The target is the ATP-cone domain of NrdR, a transcriptional repressor from Oceanobacillus iheyensis. The site is largely helical, with neighboring strands and loops, and mixes charged and hydrophobic side chains.

Target sequence: LIVVKKDGVRQEFSREKLMRGLIRACEKRPVALETIESIALEVEKKLRNAGNPEVSSNSIGEMVMELLSKVDEVSYVRFASVYRQFKDITV

Starting antibody Fv: VH: EVQLVESGGGLVQPGGSLRLSCAASGFSFTNSTLNWVRQAPGKGLEWVGEIDIKSNDYTTHYAESVKGRFTISRDDSKNSLYLQMNSLKTEDTAVYYCAREYVEISSGGHASYRSGPWGQGTTVTVSS VL: DIVMTQTPLSLSVTPGQPASISCKSSQSLVDWIGLTELNWVLQKPGQSPQRLIYEASNRDSGVPDRFSGSGSGTDFTLKISRVEAEDVGVYYCMQDEDLKTFGQGTKLEIK

Predicted complex (target, then binder):
């Protein structure tokens, strides 16, 4: 499974990098590690079940924001803020 | 309390082999991604490679300079990390450090992505 | 693949004065979910390396607040607001975006 970044760079999907981003978004929030792990697994499951060998980082970000919004609003805002800042800079 | 101790360094001739070990204590070894980093005499740090945790299939990655010659493995039951070095070259002469990356769970249940400590290093000398 | 270039390679500072170290990457260090994968590592004389800063600007636990990191994309800076004797050593930037690569190091000395 290949992730296509916003600048066009291709990398293998990394569960570790997804987990790192989620942990950072939930830092100091009352979100259990088990919940973070379940979000990461759900994202990976959706991506692999779609059957595409490539996926955009935008699609991953949107899935994460949707799942986080159901778990903790502050964590969602923190993740979206990092993600939005990246989009603003690169655009 | 948290310790990483490298061992197995020594003098070896070019073309030879050597196996380094890193013994861990004081932390959850099974939940740690582990790295080898080396430092040639008078030079800077160079990443050698990494090995991931069991839930990520123990995936390994290597620097191009060592790919095909070095193999990283781990034994979670012994809290040990290994570096098998084959076809050694004089440019492999260095102090070799092991280092960890891990998820720390605080007393309040919050997860943080953390790094360190590094071991003290073990010296490998490749010379005729 | 990603080359990390530090400037200066050597720095001699009067105690109490500021210090600044630059690091430039050959490619953007922003990962596919928007995090910046730039670290600063210090190796004090006779010691093993230790991480000071992660994700460009976040101090590790126990790192004094006189250390600060900044920058984005490909240009990064480590600043020490008031250099102390204990700050001597070699400072490395290290990217973790595509494998891991260290800069050449900057040796900080007290004059």
């Amino acid at each position: 499974l290949i992730v296509v970044k916003k600048d066009g760079v291709r990398q293998e999907f990394s569960r570790e990098k997804l987990m790192r981003g989620l942990i950072r978004a939930c830092e100091k929030r009352p979100v259990a590690l088990e919940t973070i792990e379940s979000i990461a697994l759900e994202v990976e499951k959706k991506l692999r079940n779609a059957g595409n060998p490539e996926v955009s980082s935008n699609s991953i970000g949107e899935m994460v924001m949707e799942l986080l919004s159901k778990v903790d609003e502050v964590s969602y805002v923190r993740f979206a803020s990092v993600y939005r800042q990246f989009k603003d800079i690169t655009v | 309390e948290v310790q990483l101790v490298e061992s197995g360094g020594g003098l070896v001739q070019p073309g030879g082999s050597l196996r380094l070990s890193c013994a861990a204590s004081g932390f959850s070894f099974t939940n740690s991604t582990l790295n080898w980093v080396r430092q040639a005499p008078g030079k800077g740090l160079e990443w050698v490679g990494e090995i991931d945790i069991k839930s990520n299939d123990y995936t390994t990655h290597y620097a191009e300079s060592v790919k095909g010659r070095f193999t990283i493995s781990r034994d979670d039951s012994k809290n040990s990390l290994y570096l098998q070095m084959n076809s050694l070259k004089t440019e492999d002469t260095a102090v070799y450090y092991c280092a960890r990356e891990y998820v720390e769970i605080s007393s309040g249940g919050h997860a943080s992505y953390r790094s360190g400590p590094w071991g003290q290093g073990t010296t490998v000398t490749v010379s005729s | 693949d990603i080359v990390m270039t530090q400037t200066p390679l050597s720095l001699s500072v009067t105690p109490g004065q500021p210090a600044s170290i630059s690091c430039k990457s050959s490619q953007s260090l922003v990962d596919w979910i928007g995090l910046t994968e730039l670290n600063w590592v210090l190796q004090k004389p006779g010691q093993s390396p230790q991480r000071l800063i992660y994700e460009a600007s976040n101090r590790d636990s126990g790192v004094p607040d006189r250390f600060s990191g900044s920058g984005s994309g490909t240009d990064f800076t480590l600043k020490i607001s008031r250099v102390e004797a204990e700050d001597v050593g070699v400072y490395y930037c290290m990217q973790d975006e595509d494998l891991k690569t260290f800069g050449q190091g900057t040796k900080l000395e007290i004059k």

Numbering is sequential along each chain; binder residues are marked VH or VL, and unmarked residues belong to the target. All structures and outcomes here come from computer prediction, with nothing measured at the bench.

## Candidate 1

Problem: VH Ser55, in CDR-H2, hydrogen-bonds to Arg15 through its backbone. What happens on changing VH serine 55 to phenylalanine?

Solution: The candidate ranks far better and becomes the running best. The backbone bond stays, and the ring lies against Arg15, Met19, Glu37 and Leu41. Covering the nonpolar parts of these helical residues probably explains the gain.

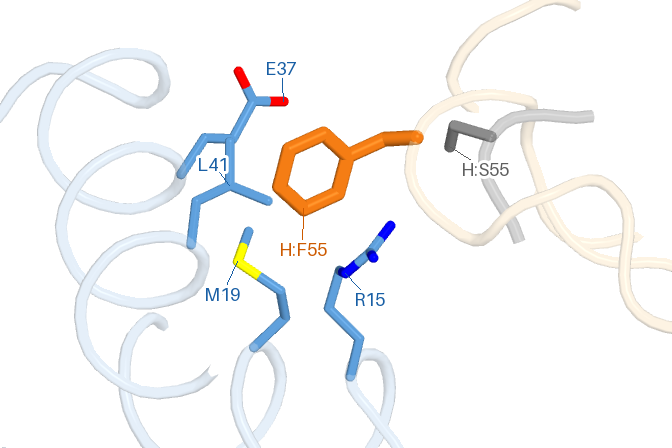
VH serine 55 (gray) to phenylalanine (orange), with target Arg15, Met19, Glu37 and Leu41 in blue. Dashes in these pictures mark polar contacts in a single prediction; the description keeps to bonds found in a majority of the models.

## Candidate 2

Problem: VH Phe55 covers that patch, and VH Tyr113 in CDR-H3 touches Ile23. How do VH phenylalanine 55 to tryptophan and VH tyrosine 113 to glutamate fare together?

Solution: They rank worse. Tryptophan reaches the same four residues, and glutamate keeps Ile23 while adding Arg20 and a salt bridge to Arg24, but VH Ala111 loses Leu33. The larger ring or the new charge may disturb the fit; neither is tested alone.

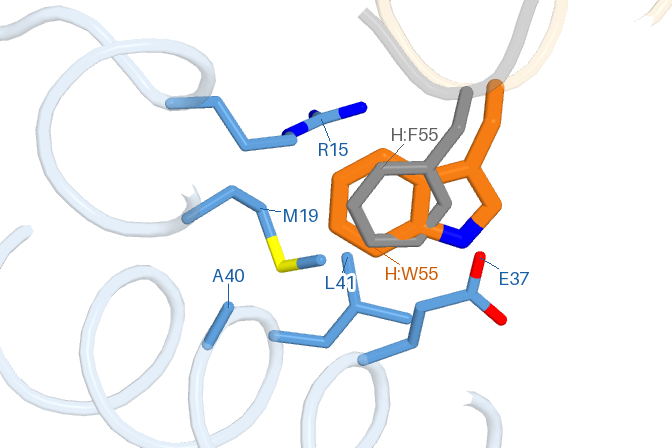
VH phenylalanine 55 to tryptophan, beside Arg15, Met19, Glu37 and Leu41.

## Candidate 3

Problem: VL Asn58, in CDR-L2, only grazes Arg24 in the running best. What follows from VL asparagine 58 to histidine?

Solution: The ranking hardly moves, so asparagine stays. Histidine makes no lasting target contact, and there was probably little to lose.

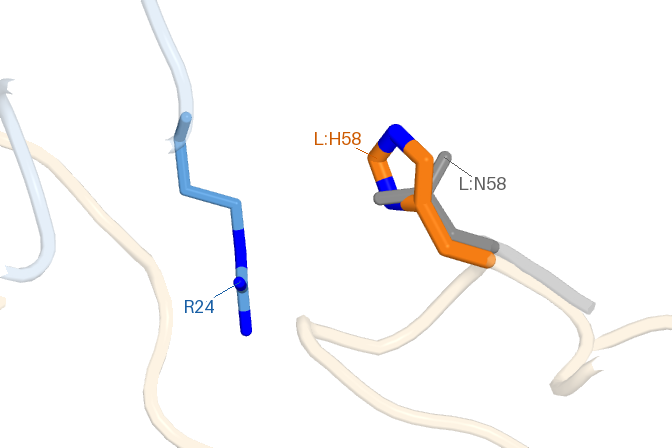
VL asparagine 58 to histidine, with Arg24.

## Candidate 4

Problem: VH Phe55 rests on Arg15, Met19, Glu37 and Leu41. Where does VH phenylalanine 55 to alanine rank?

Solution: It ranks far worse. Alanine merely brushes Arg15, VH Asp57 loses its salt bridge to that residue, and VH Asp52 and VH Glu101 sit near the like-charged Glu16. The ring appears both to cover the patch and to position its neighbors.

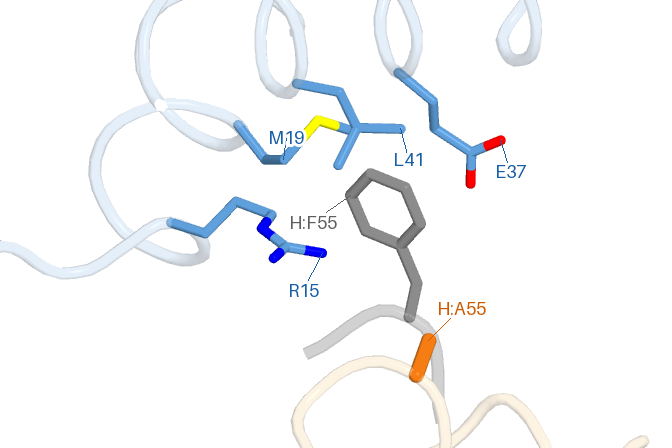
VH phenylalanine 55 to alanine, with Arg15, Met19, Glu37 and Leu41.

## Candidate 5

Problem: In CDR-H3, VH Gly109 skims Val31 and Ala32, while VH His110 lies against Lys28, Arg29 and Pro30. What comes of VH glycine 109 to methionine with VH histidine 110 to glutamine?

Solution: The pair ranks about level and is not kept. Methionine stays peripheral, while glutamine gives up Pro30 and hydrogen-bonds to the Lys28 backbone, plausibly an even trade.

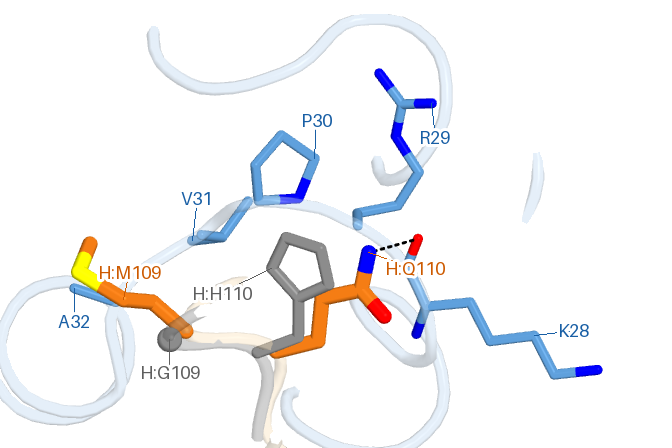
VH glycine 109 to methionine and VH histidine 110 to glutamine, along Lys28 to Ala32.

## Candidate 6

Problem: VL Glu97, in CDR-L3, forms salt bridges with Lys5 and Lys17 and a hydrogen bond with Gln11. What does VL glutamate 97 to arginine do?

Solution: The design ranks worse. Those bonds disappear and arginine sits near Lys5, where repulsion is likely. A new salt bridge from VL Glu37 to Lys17 apparently cannot compensate.

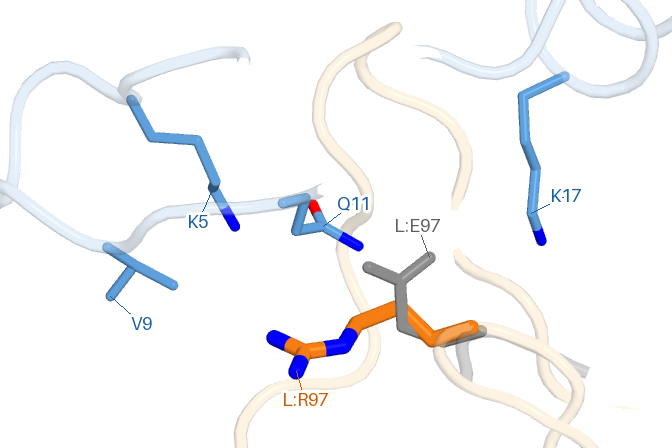
VL glutamate 97 to arginine, with Lys5, Gln11 and Lys17.

## Candidate 7

Problem: VH Phe55 covers the Met19 patch, and VH Arg114 in CDR-H3 pairs with Glu27. What about VH phenylalanine 55 to alanine plus VH arginine 114 to lysine?

Solution: This ranks far worse. Alanine again leaves the patch, and lysine holds no stable contact. The alanine alone causes a large drop, so any cost of the lysine is unclear.

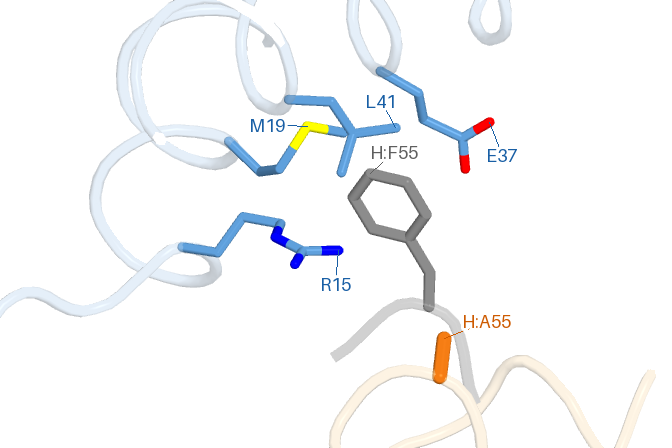
VH phenylalanine 55 to alanine, shown with Arg15, Met19, Glu37 and Leu41.

## Candidate 8

Problem: VH His110 meets the loop residues Lys28, Arg29 and Pro30. How does VH histidine 110 to isoleucine compare?

Solution: It ranks about the same, and histidine remains. Isoleucine still touches Lys28 and Arg29, suggesting that this contact needs no particular ring or polar group.

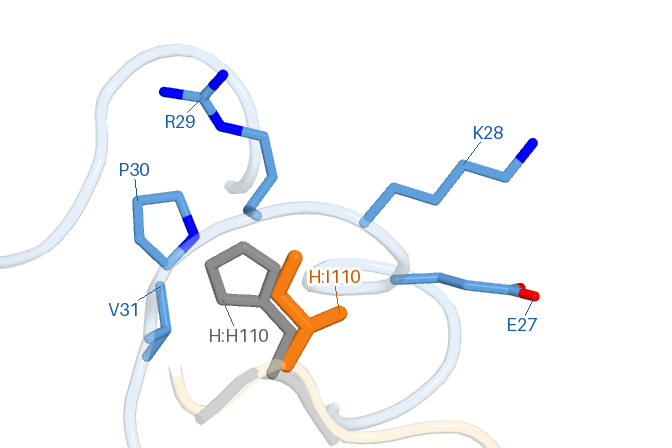
VH histidine 110 to isoleucine, beside Lys28, Arg29 and Pro30.

## Candidate 9

Problem: In CDR-L1, VL Trp32 contacts Val3, Lys5, Lys17, Leu18 and Ile60, and VL Ile33 contacts Gly21 and Phe79. What results from VL tryptophan 32 to phenylalanine with VL isoleucine 33 to valine?

Solution: The candidate ranks better, and both substitutions carry forward. Phenylalanine adds Phe13 and Ser14 to the old contacts, and valine exchanges Phe79 for Leu18. The smaller pair may settle more snugly into this largely hydrophobic surface, even though VL Glu97 loses its bonds to Lys17. The credit cannot be divided between them.

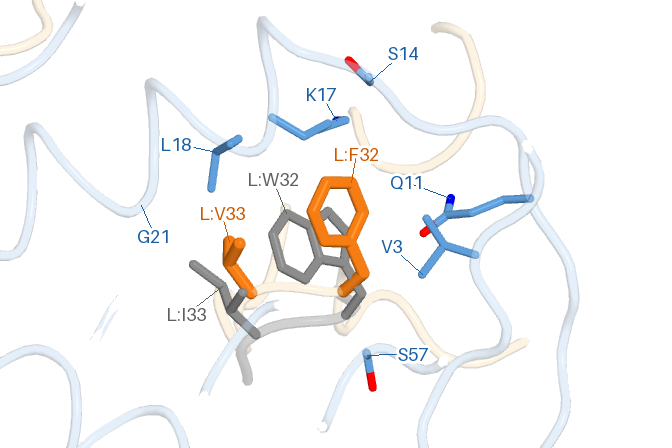
VL tryptophan 32 to phenylalanine and VL isoleucine 33 to valine, with Val3, Ser14, Lys17, Leu18 and Gly21.

## Candidate 10

Problem: VH Ala111 in CDR-H3 touches Leu33, and VL Asp31 in CDR-L1 grazes Lys5 and Lys17. How do VH alanine 111 to valine and VL aspartate 31 to serine perform?

Solution: Together they rank better, giving a new running best. Valine keeps Leu33, serine just reaches Lys5, and VL Glu97 regains its bonds to Lys17. Valine may fill space more fully, or removing a nearby acid may help VL Glu97; either could contribute.

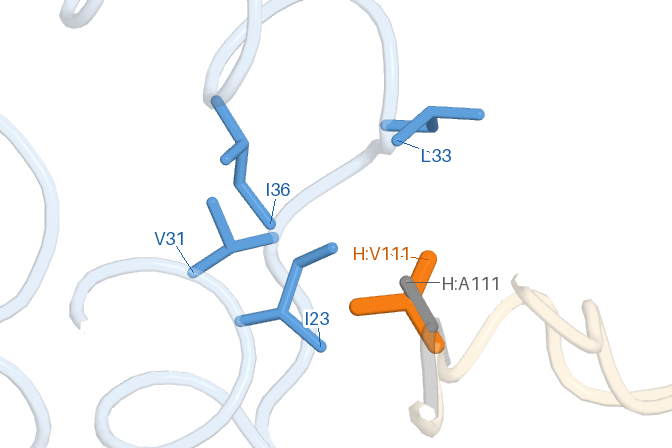
VH alanine 111 to valine, with Ile23, Val31, Leu33 and Ile36.

## Candidate 11

Problem: VL Gly34, in CDR-L1, lightly touches Val82 and Phe86. What is the effect of VL glycine 34 to leucine?

Solution: The ranking is essentially unchanged, so glycine stays. Leucine rests against Lys6, Val82, Tyr83 and Phe86, and the contacts do not explain why this brings no gain.

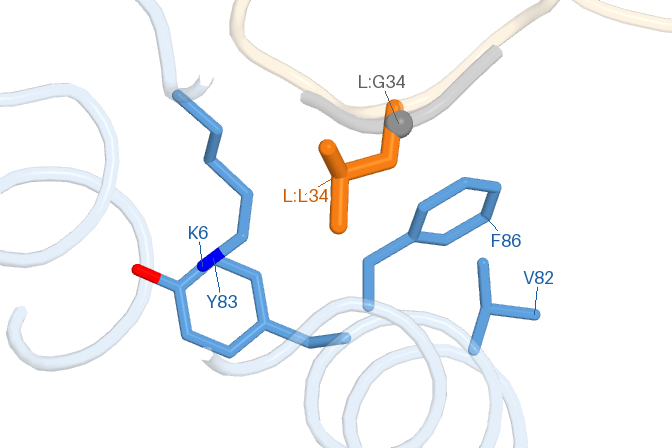
VL glycine 34 to leucine, beside Lys6, Val82, Tyr83 and Phe86.

## Candidate 12

Problem: VH Phe55 occupies the Met19 patch, and VL Phe32 the patch around Phe13 and Leu18. Where do VH phenylalanine 55 to leucine and VL phenylalanine 32 to tyrosine leave the design?

Solution: It ranks far worse. Leucine retains only a glancing contact with Arg15. Tyrosine hydrogen-bonds to the Ser14 backbone and reaches Gln11 and Ser57, but loses Lys5, Phe13 and Leu18. The vacated Met19 patch is a likely cause, though the added hydroxyl may also cost something.

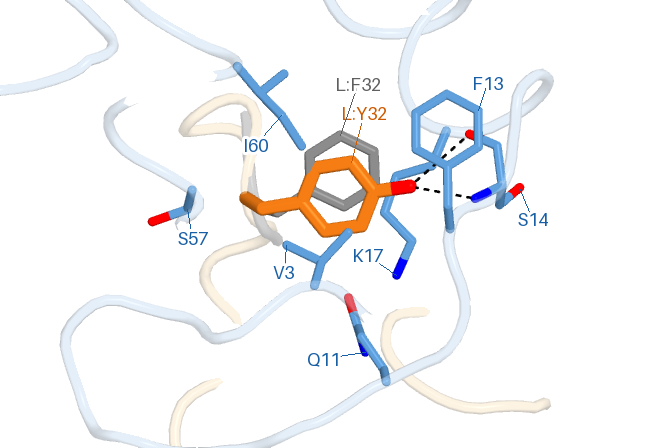
VL phenylalanine 32 to tyrosine, with Val3, Gln11, Phe13, Ser14 and Ile60.

## Candidate 13

Problem: VH His110 now touches Lys28 and Arg29, while nearby VH Ser112 skims Ile23 and Glu27. What happens with VH histidine 110 to isoleucine and VH serine 112 to leucine?

Solution: The result is roughly a tie, and neither is adopted. Isoleucine keeps only Lys28 and leucine leans on Glu27, so loss and gain along this loop may cancel.

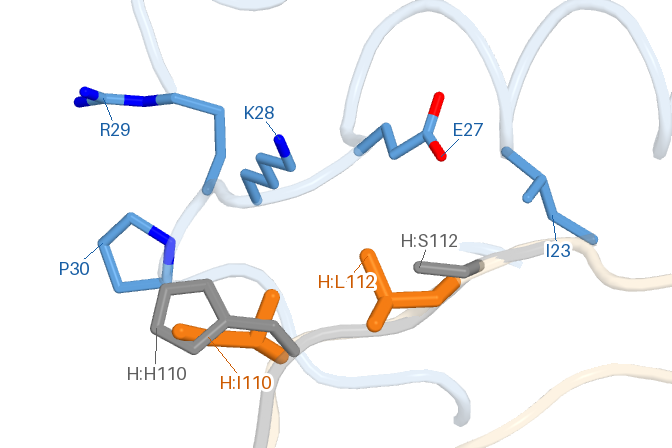
VH histidine 110 to isoleucine and VH serine 112 to leucine, with Ile23, Glu27, Lys28 and Arg29.

## Candidate 14

Problem: VH Phe55 sits on the Met19 patch and VH Val111 on Leu33. How does VH phenylalanine 55 to serine with VH valine 111 to leucine rank?

Solution: The combination ranks worse. Leucine still meets Leu33, but serine keeps only the backbone bond to Arg15, and three acidic VH residues approach Glu16. Losing the ring probably drives the decline; leucine's own effect is unresolved.

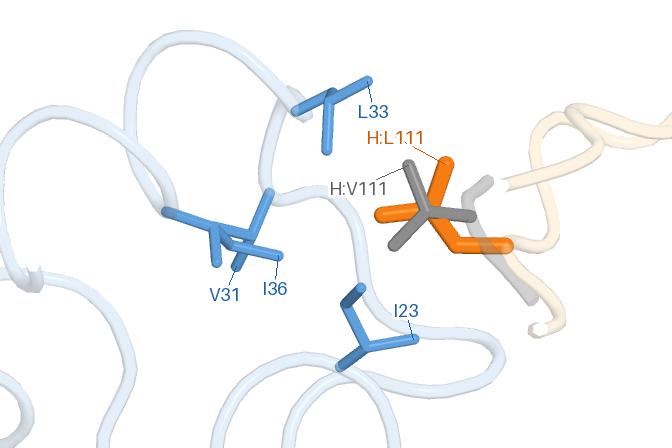
VH valine 111 to leucine, with Ile23, Val31, Leu33 and Ile36.

## Candidate 15

Problem: From those same contacts, what follows from VH phenylalanine 55 to tyrosine and VH valine 111 to tryptophan?

Solution: The candidate ranks far worse. Tyrosine keeps the patch and hydrogen-bonds to the Glu37 backbone. Tryptophan touches Ala32, Leu33 and Ile36 and bonds to the backbones of Lys28 and Val31. However, VH Val103 loses Leu33, and Glu16 loses its hydrogen bond with VH Tyr113 while gaining acidic VH neighbors. Extra bulk at either position may push the surrounding interface out of place.

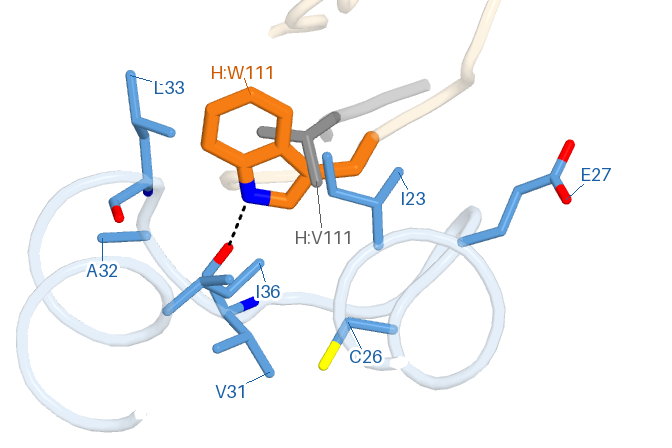
VH valine 111 to tryptophan, with Val31, Ala32, Leu33 and Ile36.

## Candidate 16

Problem: VL Asp96, in CDR-L3, forms a salt bridge with Arg20. How does VL aspartate 96 to glutamate fare?

Solution: It ranks alongside the running best, which stands. The salt bridge persists and VL Tyr54 gains a hydrogen bond to Arg24. Either acid seems able to reach Arg20.

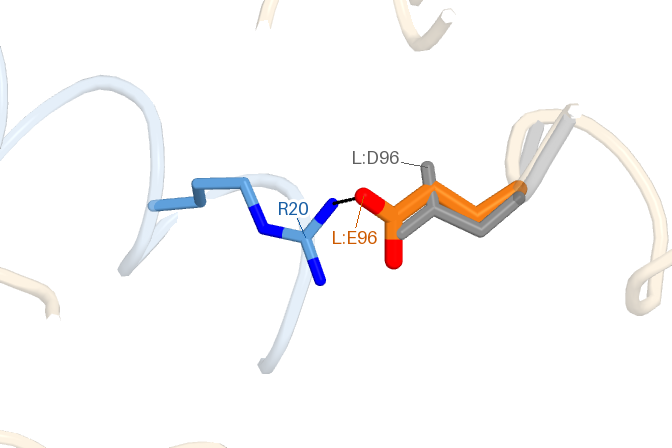
VL aspartate 96 to glutamate, beside Arg20.

## What the predictions favor

Candidate 10 is the overall best, ranking far better than the start with a confidently predicted interface. It carries VH Phe55, VH Val111, VL Ser31, VL Phe32 and VL Val33.

Its sequence: VH: EVQLVESGGGLVQPGGSLRLSCAASGFSFTNSTLNWVRQAPGKGLEWVGEIDIKFNDYTTHYAESVKGRFTISRDDSKNSLYLQMNSLKTEDTAVYYCAREYVEISSGGHVSYRSGPWGQGTTVTVSS VL: DIVMTQTPLSLSVTPGQPASISCKSSQSLVSFVGLTELNWVLQKPGQSPQRLIYEASNRDSGVPDRFSGSGSGTDFTLKISRVEAEDVGVYYCMQDEDLKTFGQGTKLEIK

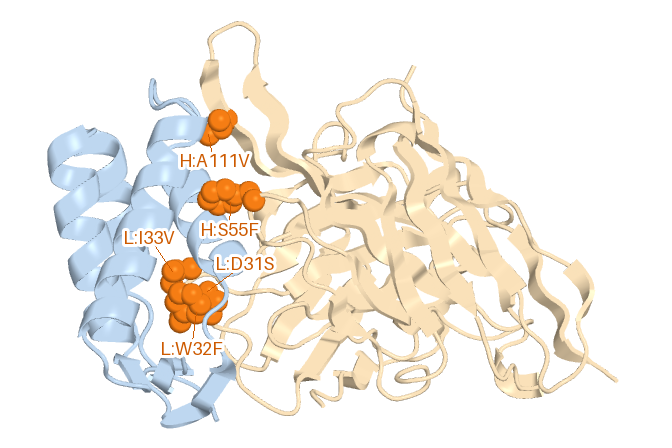
The whole complex, with the target pale blue, the binder pale orange and side chains that differ from the start as orange spheres.

The predictions most clearly favor phenylalanine at VH 55, against Arg15, Met19, Glu37 and Leu41. On evidence from paired substitutions, they also favor phenylalanine at VL 32 with valine at VL 33 around Leu18, and valine at VH 111 on Leu33 with serine at VL 31. Acids suit the target's basic residues: VL Glu97 faces Lys5 and Lys17, and either aspartate or glutamate at VL 96 serves Arg20.

The substitutions tried at VH 109, 110 and 112 and at VL 34 and 58 make little difference, even when they add contacts. The predictions disfavor a small side chain at VH 55, a positive charge at VL 97, and enlarging VH 55 and VH 111 together.